Biochemist: The target is a Sel1 repeat family protein from Motilimonas.

Target sequence: MKYKNISCLLLALSLLLTANVSQASVEEGLNWIQQGERDLALEAMKSQIEAQDPAALFWQARIYMKMGGMQTFQIGHILQRSAELGNPWAMMELVESPYEHCQFFRLPCDDKWHDKAIEKWQQMAENGDGKAMYMLAKHKDSWRKYVPYLAHKTRVEQYIQALEMGANSASEAIFNELYRHQDRHQPEIRQQIVKYLTIAAERGYAPAMVDLYEFTDVIGNDLALEYLQQATELGYARAPFTLYYYLKKKENKNLQDWKTLYKNINLAAALNASDYSTFVDYLDFDEYLSPEEIAQIDQEITEFLTQVKPNRFYDETNLY

Starting minibinder sequence: MDLRVLVIDGLDLSKEIITKEDIKKAYKKVFGLDIKNESQLKSIVRILVEDGIISEEQVKHIL

Co-folded model of the target and the binder:
Amino acid sequence: MKYKNISCLLLALSLLLTANVSQASVEEGLNWIQQGERDLALEAMKSQIEAQDPAALFWQARIYMKMGGMQTFQIGHILQRSAELGNPWAMMELVESPYEHCQFFRLPCDDKWHDKAIEKWQQMAENGDGKAMYMLAKHKDSWRKYVPYLAHKTRVEQYIQALEMGANSASEAIFNELYRHQDRHQPEIRQQIVKYLTIAAERGYAPAMVDLYEFTDVIGNDLALEYLQQATELGYARAPFTLYYYLKKKENKNLQDWKTLYKNINLAAALNASDYSTFVDYLDFDEYLSPEEIAQIDQEITEFLTQVKPNRFYDETNLY
Amino acid sequence: MDLRVLVIDGLDLSKEIITKEDIKKAYKKVFGLDIKNESQLKSIVRILVEDGIISEEQVKHIL
């Protein structure tokens, strides 16, 4: 497209600047969602919701699904508006499914949205959108379900492409697909999983860092623990929980083991209370740690949290 | 709840059919908690399918 005069150029520039502001506001809202701050997320996106930004509307609906209560009566209208404005994630929420999502939230579901979402994701993927490529792989033609080996191979290849295009959730999708396979214990398959998880982990994707802990036979204990520490420093509560979970299984625990167990489960709960607070009293720590030792560890956790905020790594490919 | 931890030591993802009992046992093993009712069970299954941890085909008899 050629701009023949200053008015057309200024209009085009203005449209580009407006789009950038809209994306930044949605990103700020998503950052609050990562921290579990629903009200702050809604406030951050308030102007974009009022302007009918399709991404802001979609995330508003996702927040309302988590809040429950009277807000759930608005979800159907919000998703329909987001879908009508071209958001393929909202379109797919309005497709009938066997687990009764549409009935539970009283959504205005219509299967016409399926093909519209696929078409929009194809356009986005052609323009380099890795999250759209991920969604295309996830929602691949259903006839391939009747040829599982062929579907696995093609789906995995598409997830690899999505990962190469920046969709870090694809690393975990590759893990799930290959780990489901009967030969998942073969060294070649385990090395392949590690390859793709490592790509996402090296980009700073904490869920992949934690997943790599299943593969100490490939990467070794030291590197696996380094990844858990990195994920912990990114505020991902599953990381300290994973260390707690495996250390809990150790026979003949010493004092340092009990300190590590206490610290990691309480840190996981502090980073994500809704998922992990019920575990803090699962072990009888008072039998193994003195009140002074507990107080010292509690202080270490408090100090750590002055520098680290919760982060749950939600996005369009790993929904809130 | 972050259900990704069920991959760690909970579910056998290689099974062609994952049963309600499989999910209840895995949830208890990993979280130490009982699934309270069928509504919670279906919600857990929905999350696992949406997150790509399990496939619809593995649990279609539940859905």

Structural biologist: All structures and binding effects discussed here are predicted, not measured.

Biochemist: The first step is L63M, at the binder's C-terminus, where Leu63 rests against the target's Pro98 and Tyr99. Is the variant a stronger or a weaker candidate?

Structural biologist: Neither; it is predicted to be about equivalent, so leucine stays. Methionine keeps the contact with Tyr99 but loses Pro98, which suggests that touching the proline matters little.

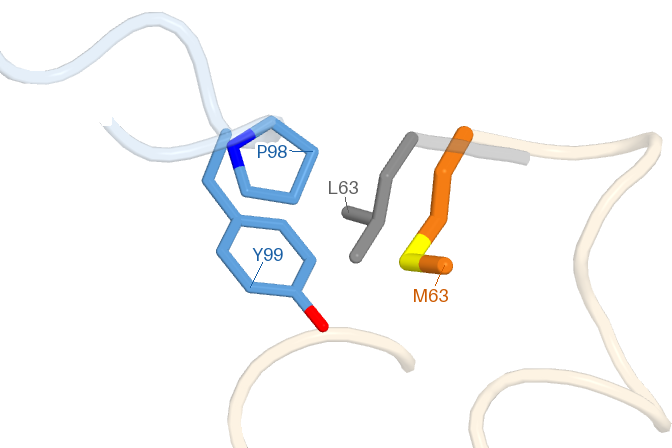
L63M beside target Pro98 and Tyr99, with the old side chain gray, the new one orange and target residues blue. In every panel, a dashed line is a polar contact in that particular model; the text counts only contacts that most of the models share.

Biochemist: Next, R4E comes with L63A at that same terminus. Arg4, in binder helix 1, forms salt bridges with the target's Glu172 and Asp211 and lies against its like-charged Arg238. How does recognition change?

Structural biologist: Predicted recognition worsens greatly, and the pair is dropped. The variant cannot be placed reliably on the target. Glutamate would plausibly be repelled by arginine's acidic partners, though this step cannot separate the two replacements.

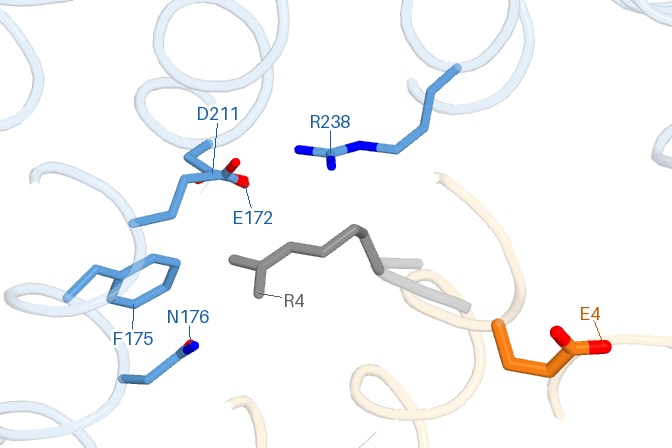
R4E laid onto the earlier design's pose, near target Glu172, Asp211 and Arg238.

Biochemist: R4Y changes that arginine again, alongside I53L in a binder loop, where Ile53 grazes the target's Asn176 and Arg180. In short, what is the expected effect?

Structural biologist: Binding is expected to diminish sharply, so neither is kept. No dependable binding arrangement emerges. Tyrosine is bulky and cannot form arginine's salt bridges, a possible cause, but I53L may contribute.

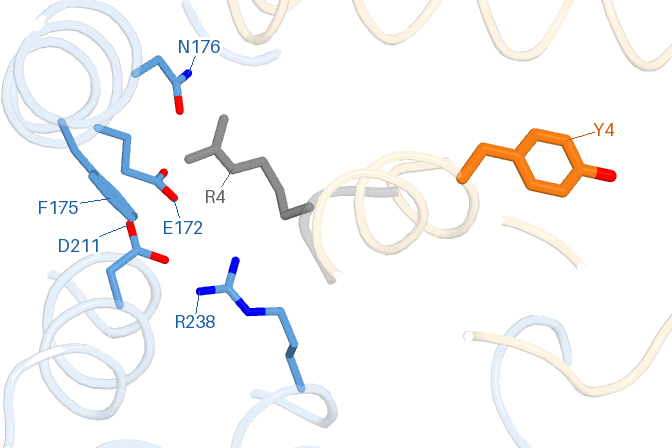
R4Y superimposed on the earlier design's pose, with target Glu172, Phe175 and Asp211.

Biochemist: Now D9N with F31W. Asp9, in binder helix 1, forms a salt bridge with target Lys249, and both touches and hydrogen-bonds to Tyr245. Phe31, in binder helix 2, leans on target Phe279. Is the pair worth keeping?

Structural biologist: No, predicted binding declines steeply, and the binder's position becomes uncertain. Asparagine removes the charge facing Lys249, while tryptophan may be too large for its site. Either or both could be responsible.

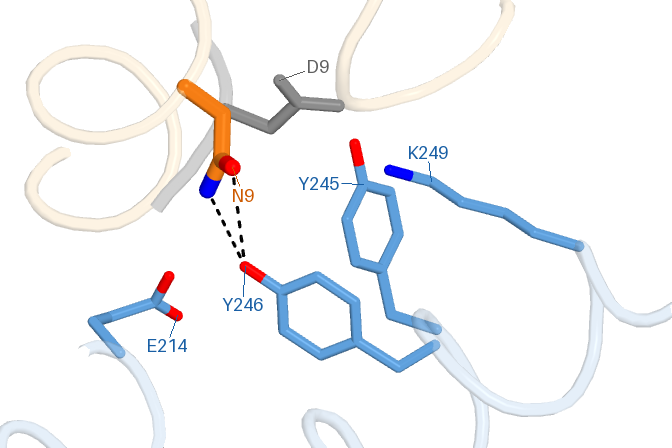
D9N with target Glu214, Tyr245, Tyr246 and Lys249.

Biochemist: R4N alone replaces the binder's partner for target Glu172 and Asp211. Where does it stand relative to the best design so far?

Structural biologist: Far behind in the predictions, so the starting design remains. Again there is no trustworthy placement. This step isolates position 4, and suggests that a short, neutral side chain cannot supply the reach or charge needed there.

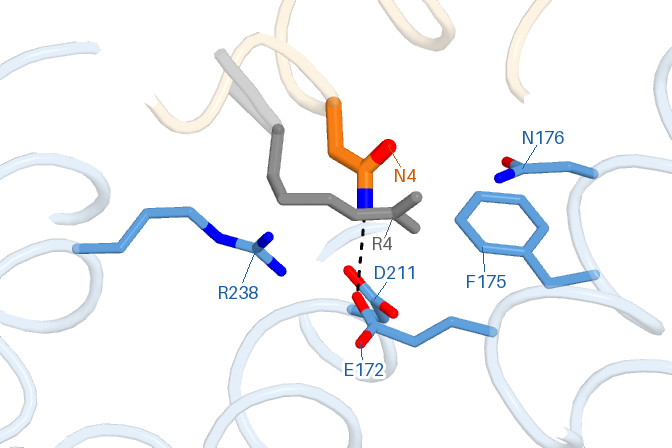
R4N among target Glu172, Phe175, Asn176, Asp211 and Arg238.

Biochemist: S14D changes a binder loop serine that only brushes target Arg180. Would the variant outcompete the best design so far?

Structural biologist: Plausibly yes; it is predicted to bind better and is carried forward. Asp14 forms a salt bridge with target Arg184, so an acid probably suits this basic patch. The binder's Ile8 also gains contact with target Tyr179, and its Leu13 with Arg184. Meanwhile, its Arg4 stops packing against target Arg238, and its Glu50 loses a backbone hydrogen bond to target Lys138.

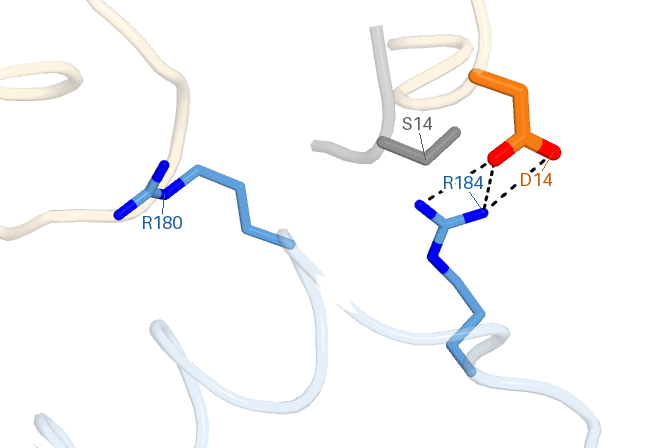
S14D beside target Arg180 and Arg184.

Biochemist: Then V5K, in binder helix 1. In the current design, Val5 sits against target Tyr245. A stronger or a weaker candidate?

Structural biologist: Much stronger, by prediction, and it becomes the best design so far. Lys5 forms a salt bridge with target Glu214 and lies along Tyr245 and Tyr246. Lysine seems to serve twice over: its hydrocarbon stem covers the aromatic rings while its charged tip reaches the acid.

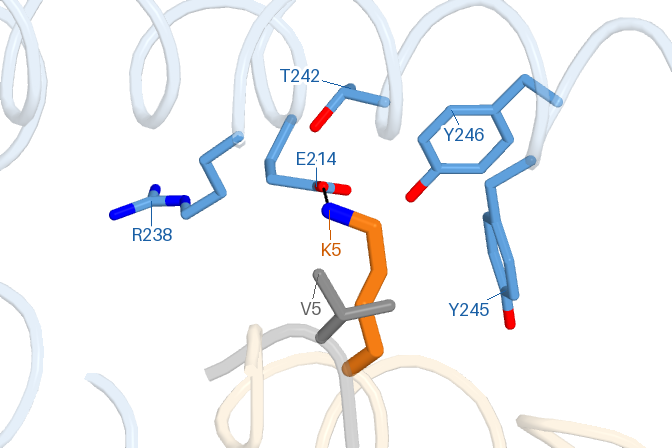
V5K with target Glu214, Thr242, Tyr245 and Tyr246.

Biochemist: The binder's Leu13, in a loop, nestles against target Tyr179 and Arg184. How does L13Y alter recognition?

Structural biologist: Modelled recognition becomes far worse, so leucine stays. Tyrosine keeps those partners, adds target Arg180 and hydrogen-bonds to the backbone of Tyr179. These contacts do not explain the decline; touching more of the target need not make a better design.

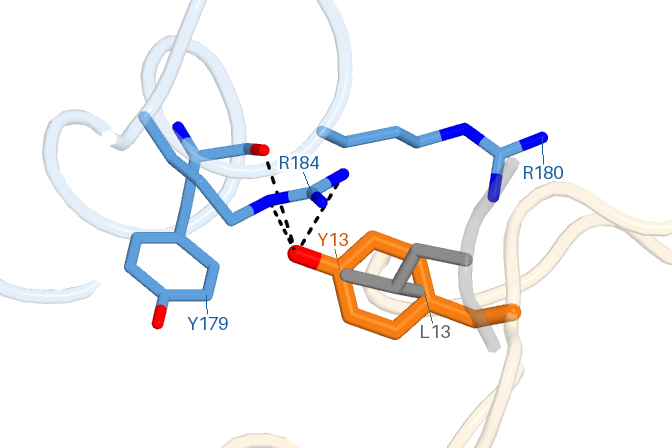
L13Y with target Tyr179, Arg180 and Arg184.

Biochemist: S39F is in binder helix 3, where Ser39 scarcely reaches target Phe104. Briefly, what should it do to binding?

Structural biologist: It is expected to have essentially no effect and is not adopted. The new ring does settle against target Phe104 and Phe105, so extra hydrophobic contact at this patch apparently adds little.

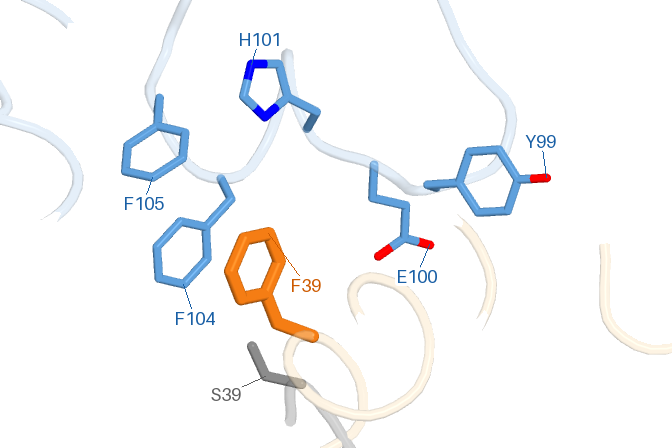
S39F near target Tyr99, Phe104 and Phe105.

Biochemist: Next are R4K and L13K together. The binder's Arg4 now lies against target Phe175 and hydrogen-bonds to Asn176, still near Arg238. Its Leu13 touches target Tyr179 and Arg184. Would these be worth keeping?

Structural biologist: No, computed binding falls a long way, with no reliable pose to inspect. Lysine preserves the charge at position 4, so arginine's length and flat, hydrogen-bonding head may matter too. But Lys13 could also be repelled by Arg184, and the effects cannot be separated.

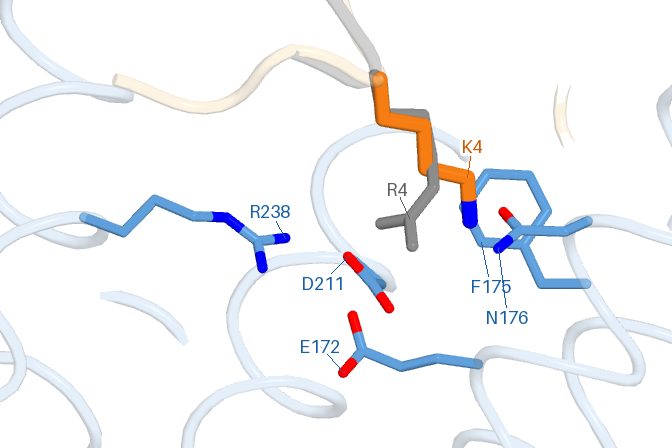
R4K laid onto the earlier design's pose, near target Phe175, Asn176 and Asp211.

Biochemist: Arg46, in binder helix 3, rests on target Tyr99. Where does R46I stand against the best design so far?

Structural biologist: About level in predicted binding, so arginine remains. Isoleucine still meets Tyr99, although the binder's Lys42 loses a salt bridge with target Glu100. The tyrosine contact probably does not require a charge.

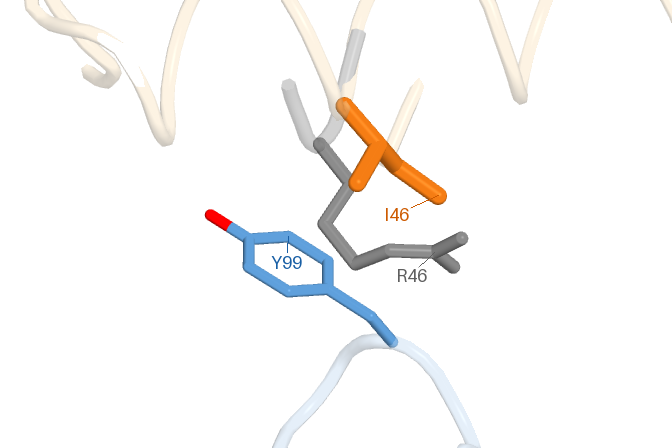
R46I beside target Tyr99.

Biochemist: I8K replaces an isoleucine in binder helix 1 that touches target Tyr179 and Glu214. Would this variant outcompete the best design so far?

Structural biologist: No, it is predicted to lose by a wide margin and is set aside. Its placement is too uncertain to assign contacts. Despite the nearby glutamate, this site may need a hydrophobic side chain, and another lysine could compete with the binder's Lys5 for that acid.

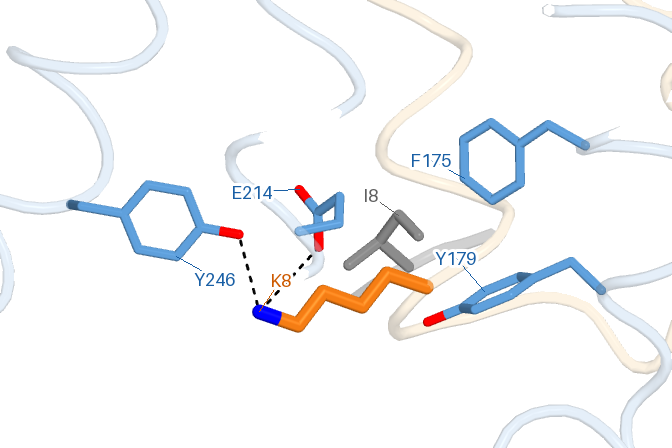
I8K with target Phe175, Tyr179, Glu214 and Tyr246.

Biochemist: Now F31H with R46V. The binder's Phe31 currently contacts target Phe241 and Phe279, and its Arg46 contacts Tyr99. Stronger or weaker?

Structural biologist: Weaker, the predictions say, and both are discarded. His31 keeps Phe279 but loses Phe241, while Val46 still touches Tyr99. A smaller, more polar ring may fit those phenylalanines poorly. The tolerance of R46I points that way, but valine itself is not tested alone.

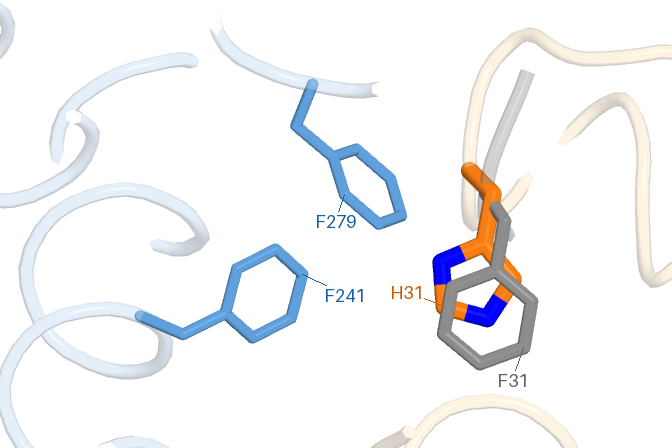
F31H with target Phe241 and Phe279.

Biochemist: D51K comes with I53M. Asp51, in binder helix 3, has a backbone hydrogen bond with target Asn176, and the binder's loop residue Ile53 only skims Asn176 and Arg180. How does recognition respond?

Structural biologist: It is predicted to improve, and both are kept. Lys51 retains the backbone bond and adds a hydrogen bond to target Asn318, while Met53 packs against Asn176. The binder's Val7 gains contact with target Tyr179, though its Lys42 loses the Glu100 salt bridge and its Val49 leaves Tyr99. The longer side chains may reach the target better, but neither can be credited alone.

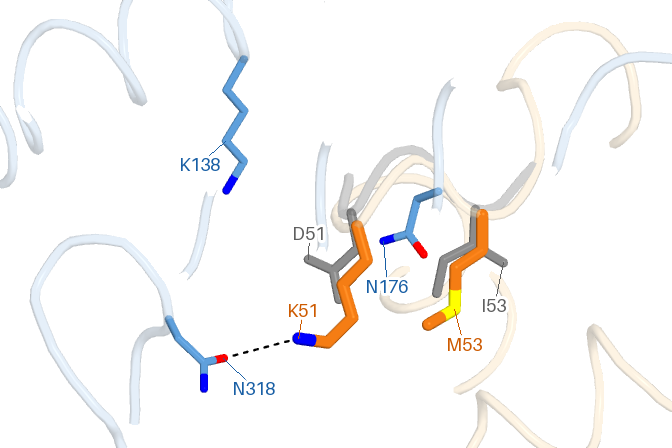
D51K and I53M with target Lys138, Asn176 and Asn318.

Biochemist: Which design is best overall?

Structural biologist: The one carrying V5K, S14D, D51K and I53M. Its predicted binding is far better than the starting design's, and its interface is modelled with confidence.

Final sequence: MDLRKLVIDGLDLDKEIITKEDIKKAYKKVFGLDIKNESQLKSIVRILVEKGMISEEQVKHIL

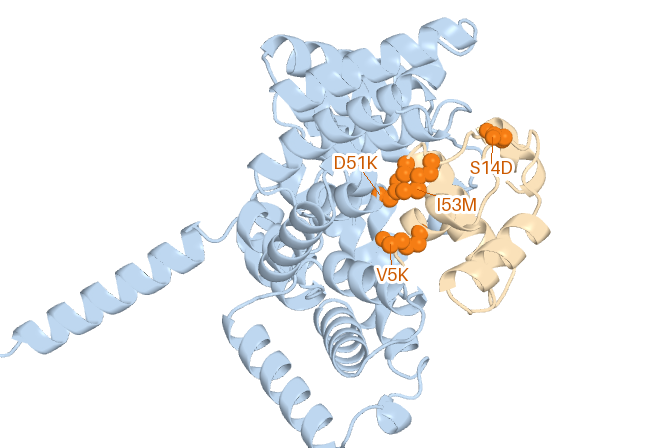
The whole final complex, with the target pale blue, the binder pale orange and side chains that differ from the start as orange spheres.

Biochemist: What does this target want from a binder?

Structural biologist: The predictions favor an interface built around binder helix 1. They prefer arginine at position 4, facing target Phe175, Asn176 and Asp211; lysine at 5, reaching Glu214 across Tyr245 and Tyr246; and hydrophobic isoleucine at 8, against Tyr179. In the following loop, they favor leucine at 13 and an acid at 14, beside target Arg184.

The binder's Lys51 and Met53 are favored as a pair. Its Asp9, facing target Lys249, and its Phe31, against Phe241 and Phe279, look worth preserving, although that evidence comes from combined replacements. The single replacements at binder positions 39, 46 and 63, around target Tyr99 and Phe104, make little difference.

The predictions argue against replacing the binder's Arg4, putting lysine at position 8 or enlarging Leu13 to tyrosine.